# Antibody replacements at the surface of a MoaD/ThiS family protein

The target, a MoaD/ThiS family protein: MELGSIKIRKDGKTIIVDEDATAREIKRILNLPPDSVLINARNEAIRDDERIGDKVHDGESVGAIPSYVKW

The starting antibody Fv: VH: EVKLEESGGGLVQPGGSMKLSCVASGFTFTNFGMNWVRQSPEKGLEWVAEIEIYENLGVTYYAESVKGRFTISSDKSKRSVYLQMNNLRAEDTGIYFCSLQKGGANYWGQGTLVTVSS VL: QAVVTQESALTTSPGETVTLTCRSSTGAVTTKNYANWVQEKPDHLFTGLIGGTSNRTPGVPARFSGSLIGDKAALTITGAQTDDEAIYFCALVHDLLWVFGGGTKLTVL

Backbone model:
């Protein structure tokens, strides 16, 4: 499925994923903790069931924070 | 010890813009969530947005009703959290509170009134 | 979309124990919903009472406690006082977003 794919960068690595993949799936592919919060380059949270293509542009870098840092 | 003070509310026409401020003191300005919550007679309390501060990073969350129109931000040097509200609608009318979540504790400010009317 | 439901009104008497509940339309409330309880008094005076299910905010009287009872979050007031007459809201986290209940009007007679 080359059409509808986007490149996502994290920590110097690049992956190619379906734009319809969920943030939960992206965290699994990137070997991130399941309870972490994925964030885009604008520091917006991407919830586990959101489509990655709705929050992340092709070639964009993503980050993650631990959930519940306020506790 | 913890104090939160909202400001910036007032009267605005539909389609207009307004920026709210929440000045905060009495706690270390990291590892917390600051929320905007609004109250109206029609809808009661409605969560609007949160910024979660972790070290120097601010992670933002939005209610679906405000996504794309409102932006939450912070300025650590001013110990402040802001809510930029664009393309305002009548249903955005309400009293806006900042609410702090830190270490299991929850604190609220006094609120600032926003009225969106022709 | 998750709906958070509270009793509309409850009546108690000074010295009595009263429990307010907070139910989620999506299922049982757990500690992962981080239940918060907030008191509203006139005019729009909000005081945070409980965060993260059971954590009392500093300065809040010990008669207020938060817990999970069955599949709901609960706020218990042990030895209610006349000035506890107020509206009490709960809020739960669902998928990283906060959802408020409609509030419970507590009357103390």
């Amino acid at each position: 499925m080359e059409l509808g794919s986007i490149k996502i960068r994290k920590d110097g690595k690049t992956i190619i994923v379906d734009e319809d993949a969920t943030a939960r799936e992206i965290k699994r592919i990137l070997n991130l903790p399941p309870d972490s919060v994925l964030i885009n380059a604008r520091n917006e949270a991407i919830r586990d069931d959101e489509r990655i293509g709705d929050k992340v542009h092709d070639g964009e870098s993503v980050g993650a924070i631990p959930s519940y840092v306020k506790w | 010890e913890v104090k939160l003070e909202e400001s910036g509310g007032g009267l605005v026409q539909p389609g207009g813009s307004m920026k709210l401020s929440c000045v905060a003191s009495g706690f270390t300005f990291t590892n917390f969530g600051m929320n905007w919550v609004r109250q109206s007679p029609e809808k009661g309390l409605e969560w609007v947005a949160e910024i979660e501060i972790y070290e120097n990073l601010g992670v933002t969350y939005y209610a679906e009703s405000v996504k794309g129109r409102f932006t939450i931000s912070s300025d650590k040097s001013k110990r402040s959290v802001y809510l930029q509200m664009n393309n305002l609608r009548a249903e955005d009318t309400g009293i806006y509170f900042c609410s702090l979540q830190k270490g299991g504790a929850n604190y609220w400010g006094q609120g600032t009134l926003v009225t969106v009317s022709s | 979309q998750a709906v958070v439901t509270q009793e509309s009104a409850l009546t108690t008497s000074p010295g009595e124990t009263v429990t307010l509940t907070c139910r989620s339309s999506t299922g049982a409330v757990t500690t992962k919903n981080y239940a918060n309880w907030v008191q509203e008094k006139p005019d729009h005076l909000f005081t945070g009472l409980i965060g993260g299910t059971s954590n009392r905010t500093p300065g809040v009287p010990a008669r207020f406690s938060g817990s999970l009872i069955g599949d709901k979050a609960a706020l218990t007031i042990t030895g209610a006082q006349t000035d506890d007459e107020a509206i009490y809201f709960c809020a739960l986290v669902h998928d990283l977003l906060w959802v408020f209940g409609g509030g419970t009007k507590l009357t103390v007679l």

Numbering runs sequentially along each chain. The target site combines hydrophobic strand residues (Val37, Ile39, Ile65), a polar loop from Asn43 to Glu50, and a tail of Tyr68, Val69, Lys70 and Trp71. At the start, heavy-chain Glu50 and Glu52 form salt bridges with the target's Lys70, light-chain Asp95 pairs with its Arg47, and heavy-chain Thr60 makes backbone hydrogen bonds with its Asn43 and Ala45.

All structures and binding outcomes here come from computer prediction, not measurement. Each round alters the best design so far, called the reference, and is compared with it. Antibody residues are labelled heavy-chain or light-chain, and the rest belong to the target.

1. Light-chain Y34L is predicted to bind about as well as the reference and is not kept. The tyrosine lies against Tyr68 and Trp71, whereas the leucine meets Lys70. The antibody also resettles, bringing heavy-chain Asn31 and Tyr54 onto Trp71, which may make up for the missing ring.

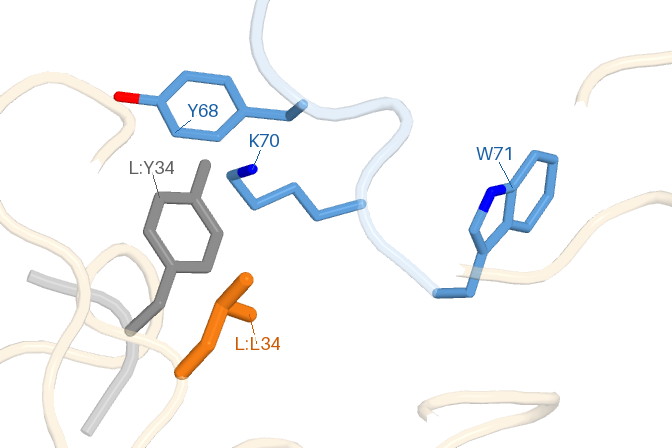
Light-chain Y34L near Tyr68, Lys70 and Trp71, with the old side chain in gray, the new one in orange and target residues in blue. In every panel, a dashed line is a polar contact in that particular model; some don't hold up in repeat predictions, and the text doesn't count them.

2. Light-chain L97Y scores level with the reference, which stays. Both side chains rest against Arg47, and although the antibody moves on the target, the larger ring brings no evident advantage.

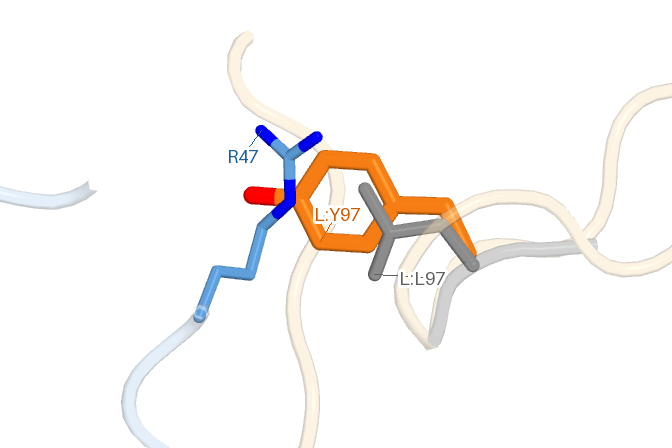
Light-chain L97Y beside the target's Arg47.

3. Heavy-chain F32V with Q101H is predicted to bind more tightly and becomes the reference. The glutamine leaned on Lys70 and the phenylalanine grazed it, while both new residues only brush Trp71. As the complex rearranges, heavy-chain Tyr54 reaches Trp71 and heavy-chain Tyr62 meets Glu44. The gain may come from this new seating, and neither replacement can be credited alone.

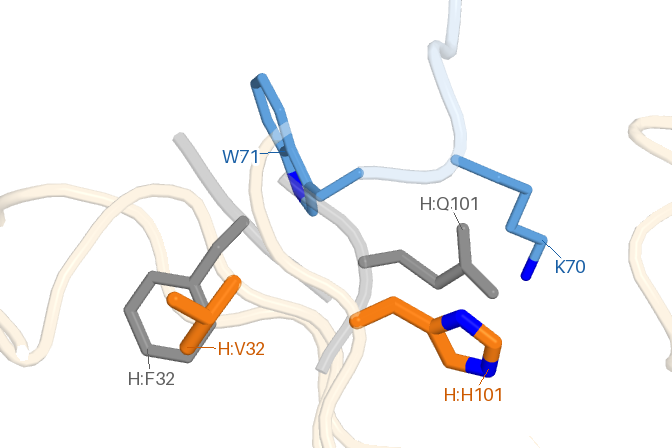
Heavy-chain Q101H and F32V with the target's Lys70 and Trp71.

4. Heavy-chain E52F and Y54L together are expected to hurt, so the reference holds. In CDR-H2, the glutamate hydrogen-bonds to Tyr68 and pairs with Lys70; phenylalanine can only lie against the lysine. The leucine keeps the tyrosine's contact with Ile65 but trades Trp71 for Val69. Either the lost polar bonds or the lost aromatic contact could be responsible.

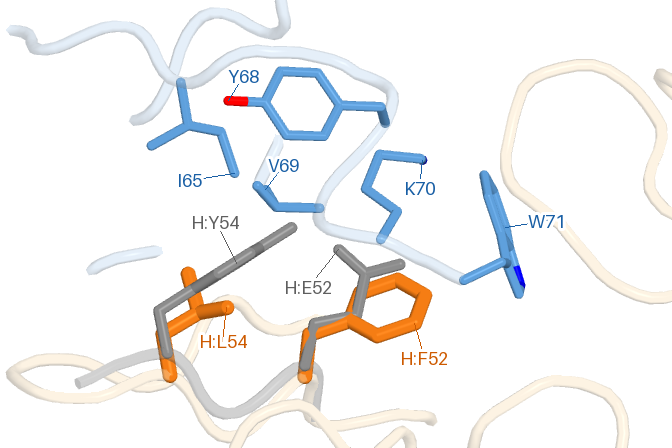
Heavy-chain E52F and Y54L among Ile65, Tyr68, Val69, Lys70 and Trp71.

5. The heavy-chain trio G33A, E52D and K102E scores below the reference and is dropped. Aspartate keeps the glutamate's charge but is a carbon shorter, and the bonds to Tyr68 and Lys70 disappear. The other two positions were only marginally in contact with Trp71, but heavy-chain Tyr54 also leaves that ring, so the shorter acid is just one possible cause.

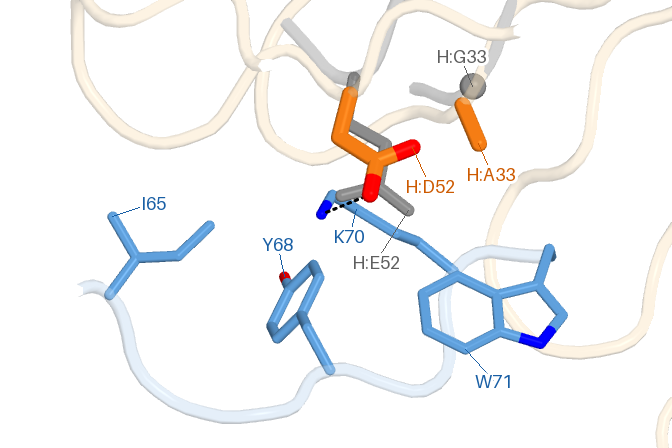
Heavy-chain E52D and G33A near Ile65, Tyr68, Lys70 and Trp71.

6. Heavy-chain G103A with light-chain Y34F leaves predicted binding about the same, and neither is kept. The alanine, like the glycine, only skims Trp71. The phenylalanine stays against Lys70 but gives up Val69, suggesting that the tyrosine's hydroxyl matters little in this reference.

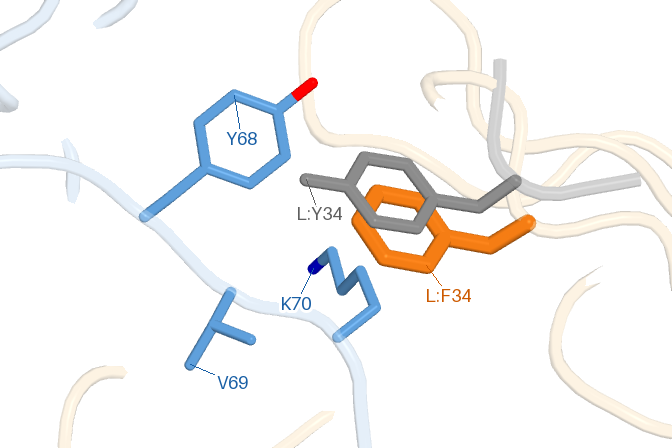
Light-chain Y34F beside Tyr68, Val69 and Lys70.

7. With heavy-chain E50D, G58I and V59R, the design is predicted to bind far more weakly and is discarded. The prediction finds no reliable placement, so only the old contacts offer clues. The acid that paired with Lys70 is shortened, a flexible glycine near Asn43 becomes bulky, and a charged arginine replaces the valine nestled against Ile39, Ala45 and Ile65. Any of these could be costly.

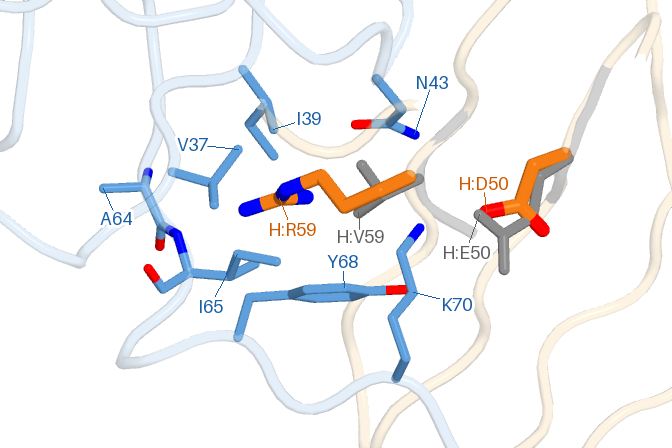
Heavy-chain V59R and E50D, overlaid on the reference pose, near Ile39, Ile65, Tyr68 and Lys70.

8. Heavy-chain Y54F plus light-chain D95V and L96T scores far below the reference, which is retained. How this variant sits is uncertain. Valine cannot reproduce the aspartate's salt bridge to Arg47, and threonine offers less hydrophobic surface than the leucine that lay against Val37, Arg47 and Tyr68. Those CDR-L3 losses are plausible causes, though the tyrosine by Ile65 and Trp71 loses its hydroxyl too.

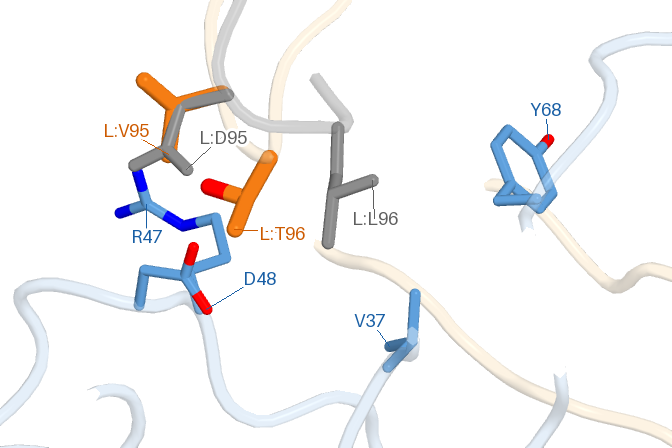
Light-chain L96T and D95V, overlaid on the reference pose, near Val37, Arg47, Asp48 and Tyr68.

9. Heavy-chain N31F and light-chain Y34Q are predicted to weaken binding and are set aside. The asparagine rested on Trp71, but the phenylalanine finds no lasting partner. The glutamine loses the tyrosine's contact with Val69 while adding a hydrogen bond to the Lys70 backbone. That bond evidently does not offset what the pair gives up.

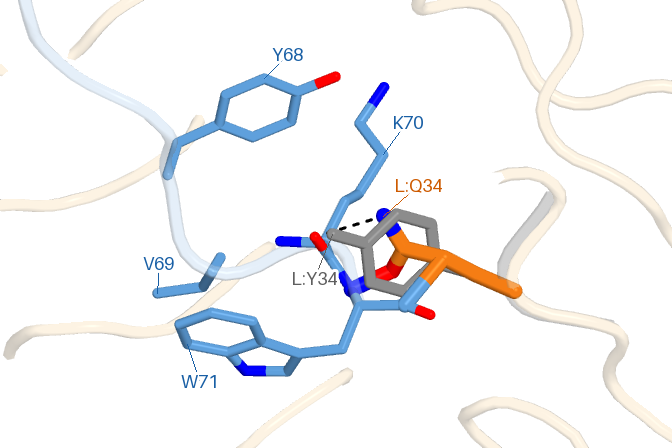
Light-chain Y34Q with Tyr68, Val69, Lys70 and Trp71.

10. No real change is expected from heavy-chain N31D with H101N, and the reference stands. The aspartate preserves the asparagine's contact with Trp71, and the new asparagine engages that ring more fully than the histidine did. Small polar side chains seem acceptable at both positions.

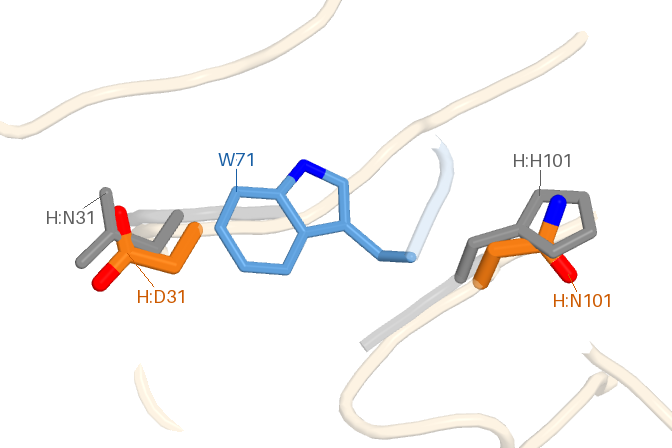
Heavy-chain N31D and H101N around the target's Trp71.

11. Heavy-chain T30D and E52S with light-chain W98E are predicted to bind much more tightly, and all three enter the reference. The serine gives up the glutamate's bonds to Tyr68 and Lys70 and hydrogen-bonds to Trp71. Meanwhile light-chain Glu98 forms a salt bridge with Lys70, where tryptophan merely lay against it, and heavy-chain Glu50 takes over the bond to Tyr68. Heavy-chain Glu64 also pairs with Arg47, while position 30 stays out of contact. Moving an acid from one chain to the other may satisfy the lysine while making room for Trp71, but the replacements are not tested separately.

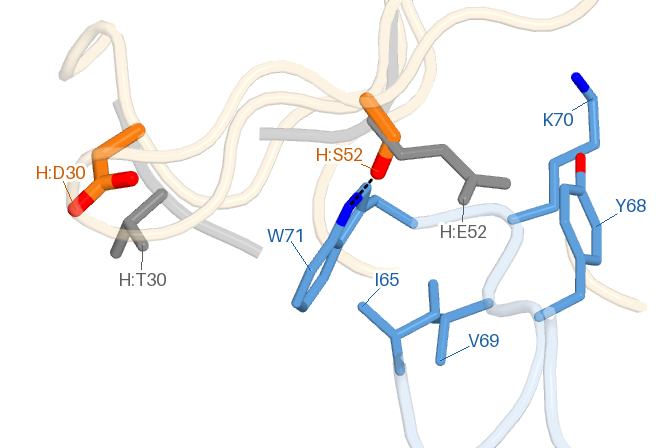
Heavy-chain E52S and T30D with Ile65, Tyr68, Val69, Lys70 and Trp71.

12. Heavy-chain S52I and K102Y with light-chain D95W are expected to hurt badly and are not adopted. No dependable complex emerges. Isoleucine cannot make the serine's hydrogen bond to Trp71, and tryptophan removes the charge facing Arg47. Both are likely liabilities, while the effect of replacing the lysine at the fringe of Trp71 is unclear.

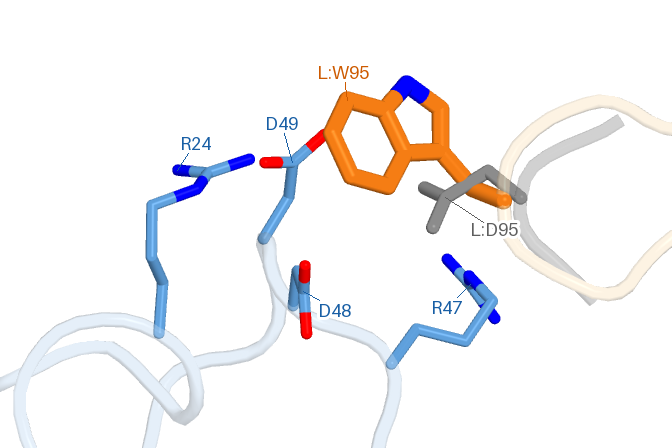
Light-chain D95W near Arg24, Arg47, Asp48 and Asp49.

13. Heavy-chain G104E with light-chain L97Y scores far below the reference and goes no further. The glycine in CDR-H3 makes a backbone hydrogen bond with Trp71; the glutamate loses it, and heavy-chain Asn31 and Tyr54 come off that residue too. The new tyrosine keeps the leucine's contact with Arg47. Since L97Y was neutral in round 2, albeit on an earlier reference, G104E is the likelier cause.

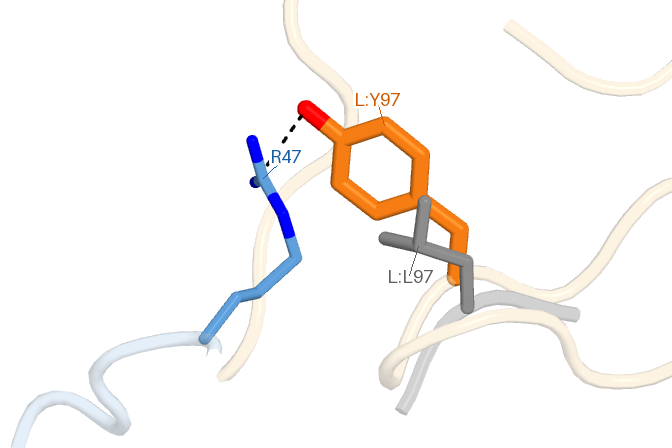
Light-chain L97Y against the target's Arg47.

14. Predicted binding is far weaker with heavy-chain S52D and H101E, so the reference is unchanged. The glutamate gains a salt bridge to Lys70 but loses the histidine's contact with Trp71. The aspartate forfeits the serine's bond to Trp71 and only grazes Val69. Lys70 already has acidic partners, so more negative charge may crowd them while leaving the tryptophan less well held.

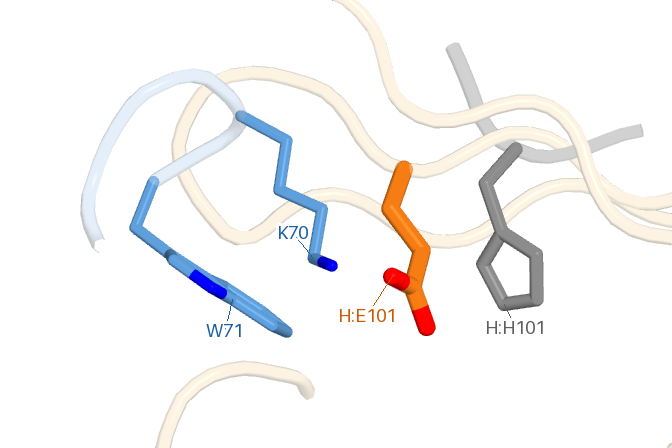
Heavy-chain H101E beside Lys70 and Trp71.

15. Heavy-chain N35G and Y54M with light-chain Y34D are expected to hurt severely and are left behind. The variant cannot be placed with confidence. In the reference, the asparagine hydrogen-bonds to Lys70, the heavy-chain tyrosine lies against Trp71, and the light-chain tyrosine lines Tyr68, Val69 and Lys70. Changing all three probably strips too much support from the tail.

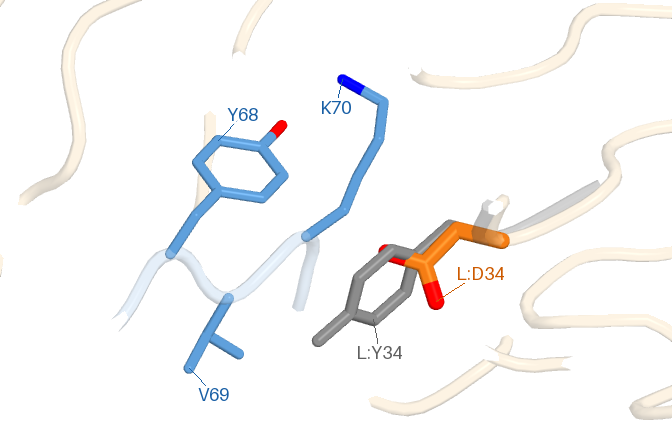
Light-chain Y34D, overlaid on the reference pose, near Tyr68, Val69 and Lys70.

16. Heavy-chain G103K is predicted to bind more tightly and is carried forward as the reference. The gain belongs to this replacement alone, yet the contacts do not explain it. The lysine touches Trp71 as lightly as the glycine did, and heavy-chain Glu50 even loses some packing against Tyr68.

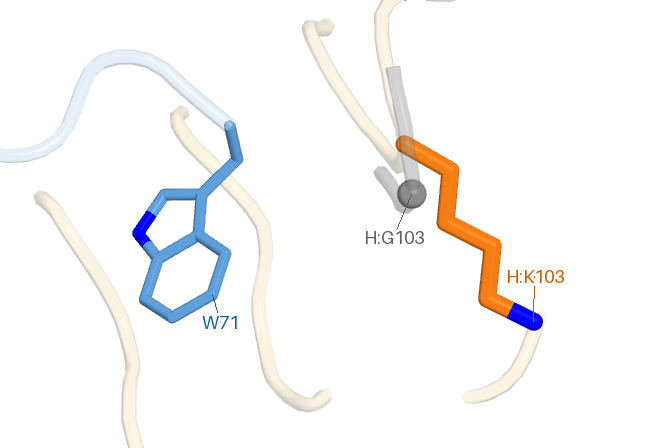
Heavy-chain G103K near the target's Trp71.

17. Heavy-chain G58H with light-chain D95H scores far below the reference and is rejected. Where glycine hardly reached Asn43, the heavy-chain histidine hydrogen-bonds to it, but the light-chain histidine loses the aspartate's salt bridge to Arg47. The antibody moves, breaking hydrogen bonds to Tyr68 and Lys70. The aspartate sits near the like charges of Asp48 and Asp49, but its pairing with the arginine may outweigh that repulsion.

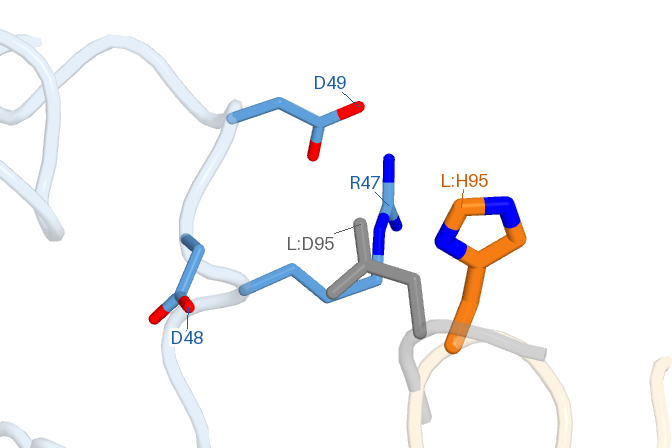
Light-chain D95H with Arg47, Asp48 and Asp49.

18. Heavy-chain Y54G and light-chain L96I are predicted to bind far more weakly, leaving the reference in place. The isoleucine keeps the leucine's contacts with Val37, Arg47 and Tyr68 and adds Ala45. The glycine loses the tyrosine's hold on Trp71, and heavy-chain Ser52 loses its hydrogen bond there as well. The missing ring is the more obvious suspect, though heavy-chain Glu64 also parts from Arg47.

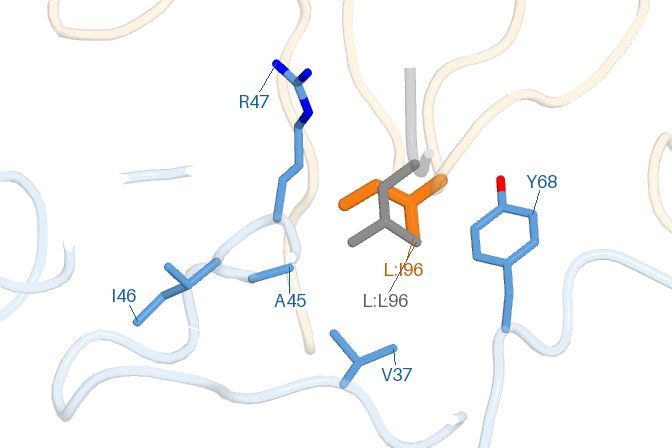
Light-chain L96I among Val37, Ala45, Ile46, Arg47 and Tyr68.

The best design overall comes from round 16. It carries heavy-chain T30D, F32V, E52S, Q101H and G103K with light-chain W98E, has a confidently modelled interface, and is predicted to bind much more tightly than the start.

Its sequences: VH: EVKLEESGGGLVQPGGSMKLSCVASGFTFDNVGMNWVRQSPEKGLEWVAEISIYENLGVTYYAESVKGRFTISSDKSKRSVYLQMNNLRAEDTGIYFCSLHKKGANYWGQGTLVTVSS VL: QAVVTQESALTTSPGETVTLTCRSSTGAVTTKNYANWVQEKPDHLFTGLIGGTSNRTPGVPARFSGSLIGDKAALTITGAQTDDEAIYFCALVHDLLEVFGGGTKLTVL

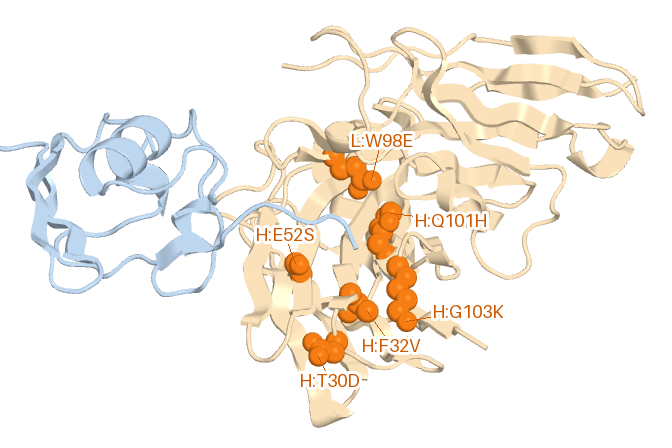
The final complex, with the target in pale blue, the antibody in pale orange and side chains that differ from the start as orange spheres.

The predictions favor a binder that encloses the target's tail. Lys70 is served by acids at heavy-chain 50 and light-chain 98, plus a hydrogen bond from heavy-chain Asn35. Trp71 is held by a small hydrogen-bonding serine at heavy-chain 52, tyrosine at 54 and polar residues at 31 and 101. Heavy-chain Gly104 seems worth preserving, and lysine is favored at 103 for reasons that remain unclear.

Away from the tail, the predictions favor aspartate at light-chain 95 facing Arg47, a hydrophobic side chain at light-chain 96 against Val37 and Tyr68, and backbone pairing of heavy-chain Thr60 with Asn43 and Ala45. Light-chain 34 accepted leucine or phenylalanine on earlier references, and light-chain 97 accepted tyrosine.

They argue against replacing heavy-chain Tyr54 or light-chain Asp95, putting bulk at heavy-chain 52 or 58, and adding further acids around Lys70 at the expense of Trp71. These warnings rest on combined replacements, so the cost of each one alone remains an inference.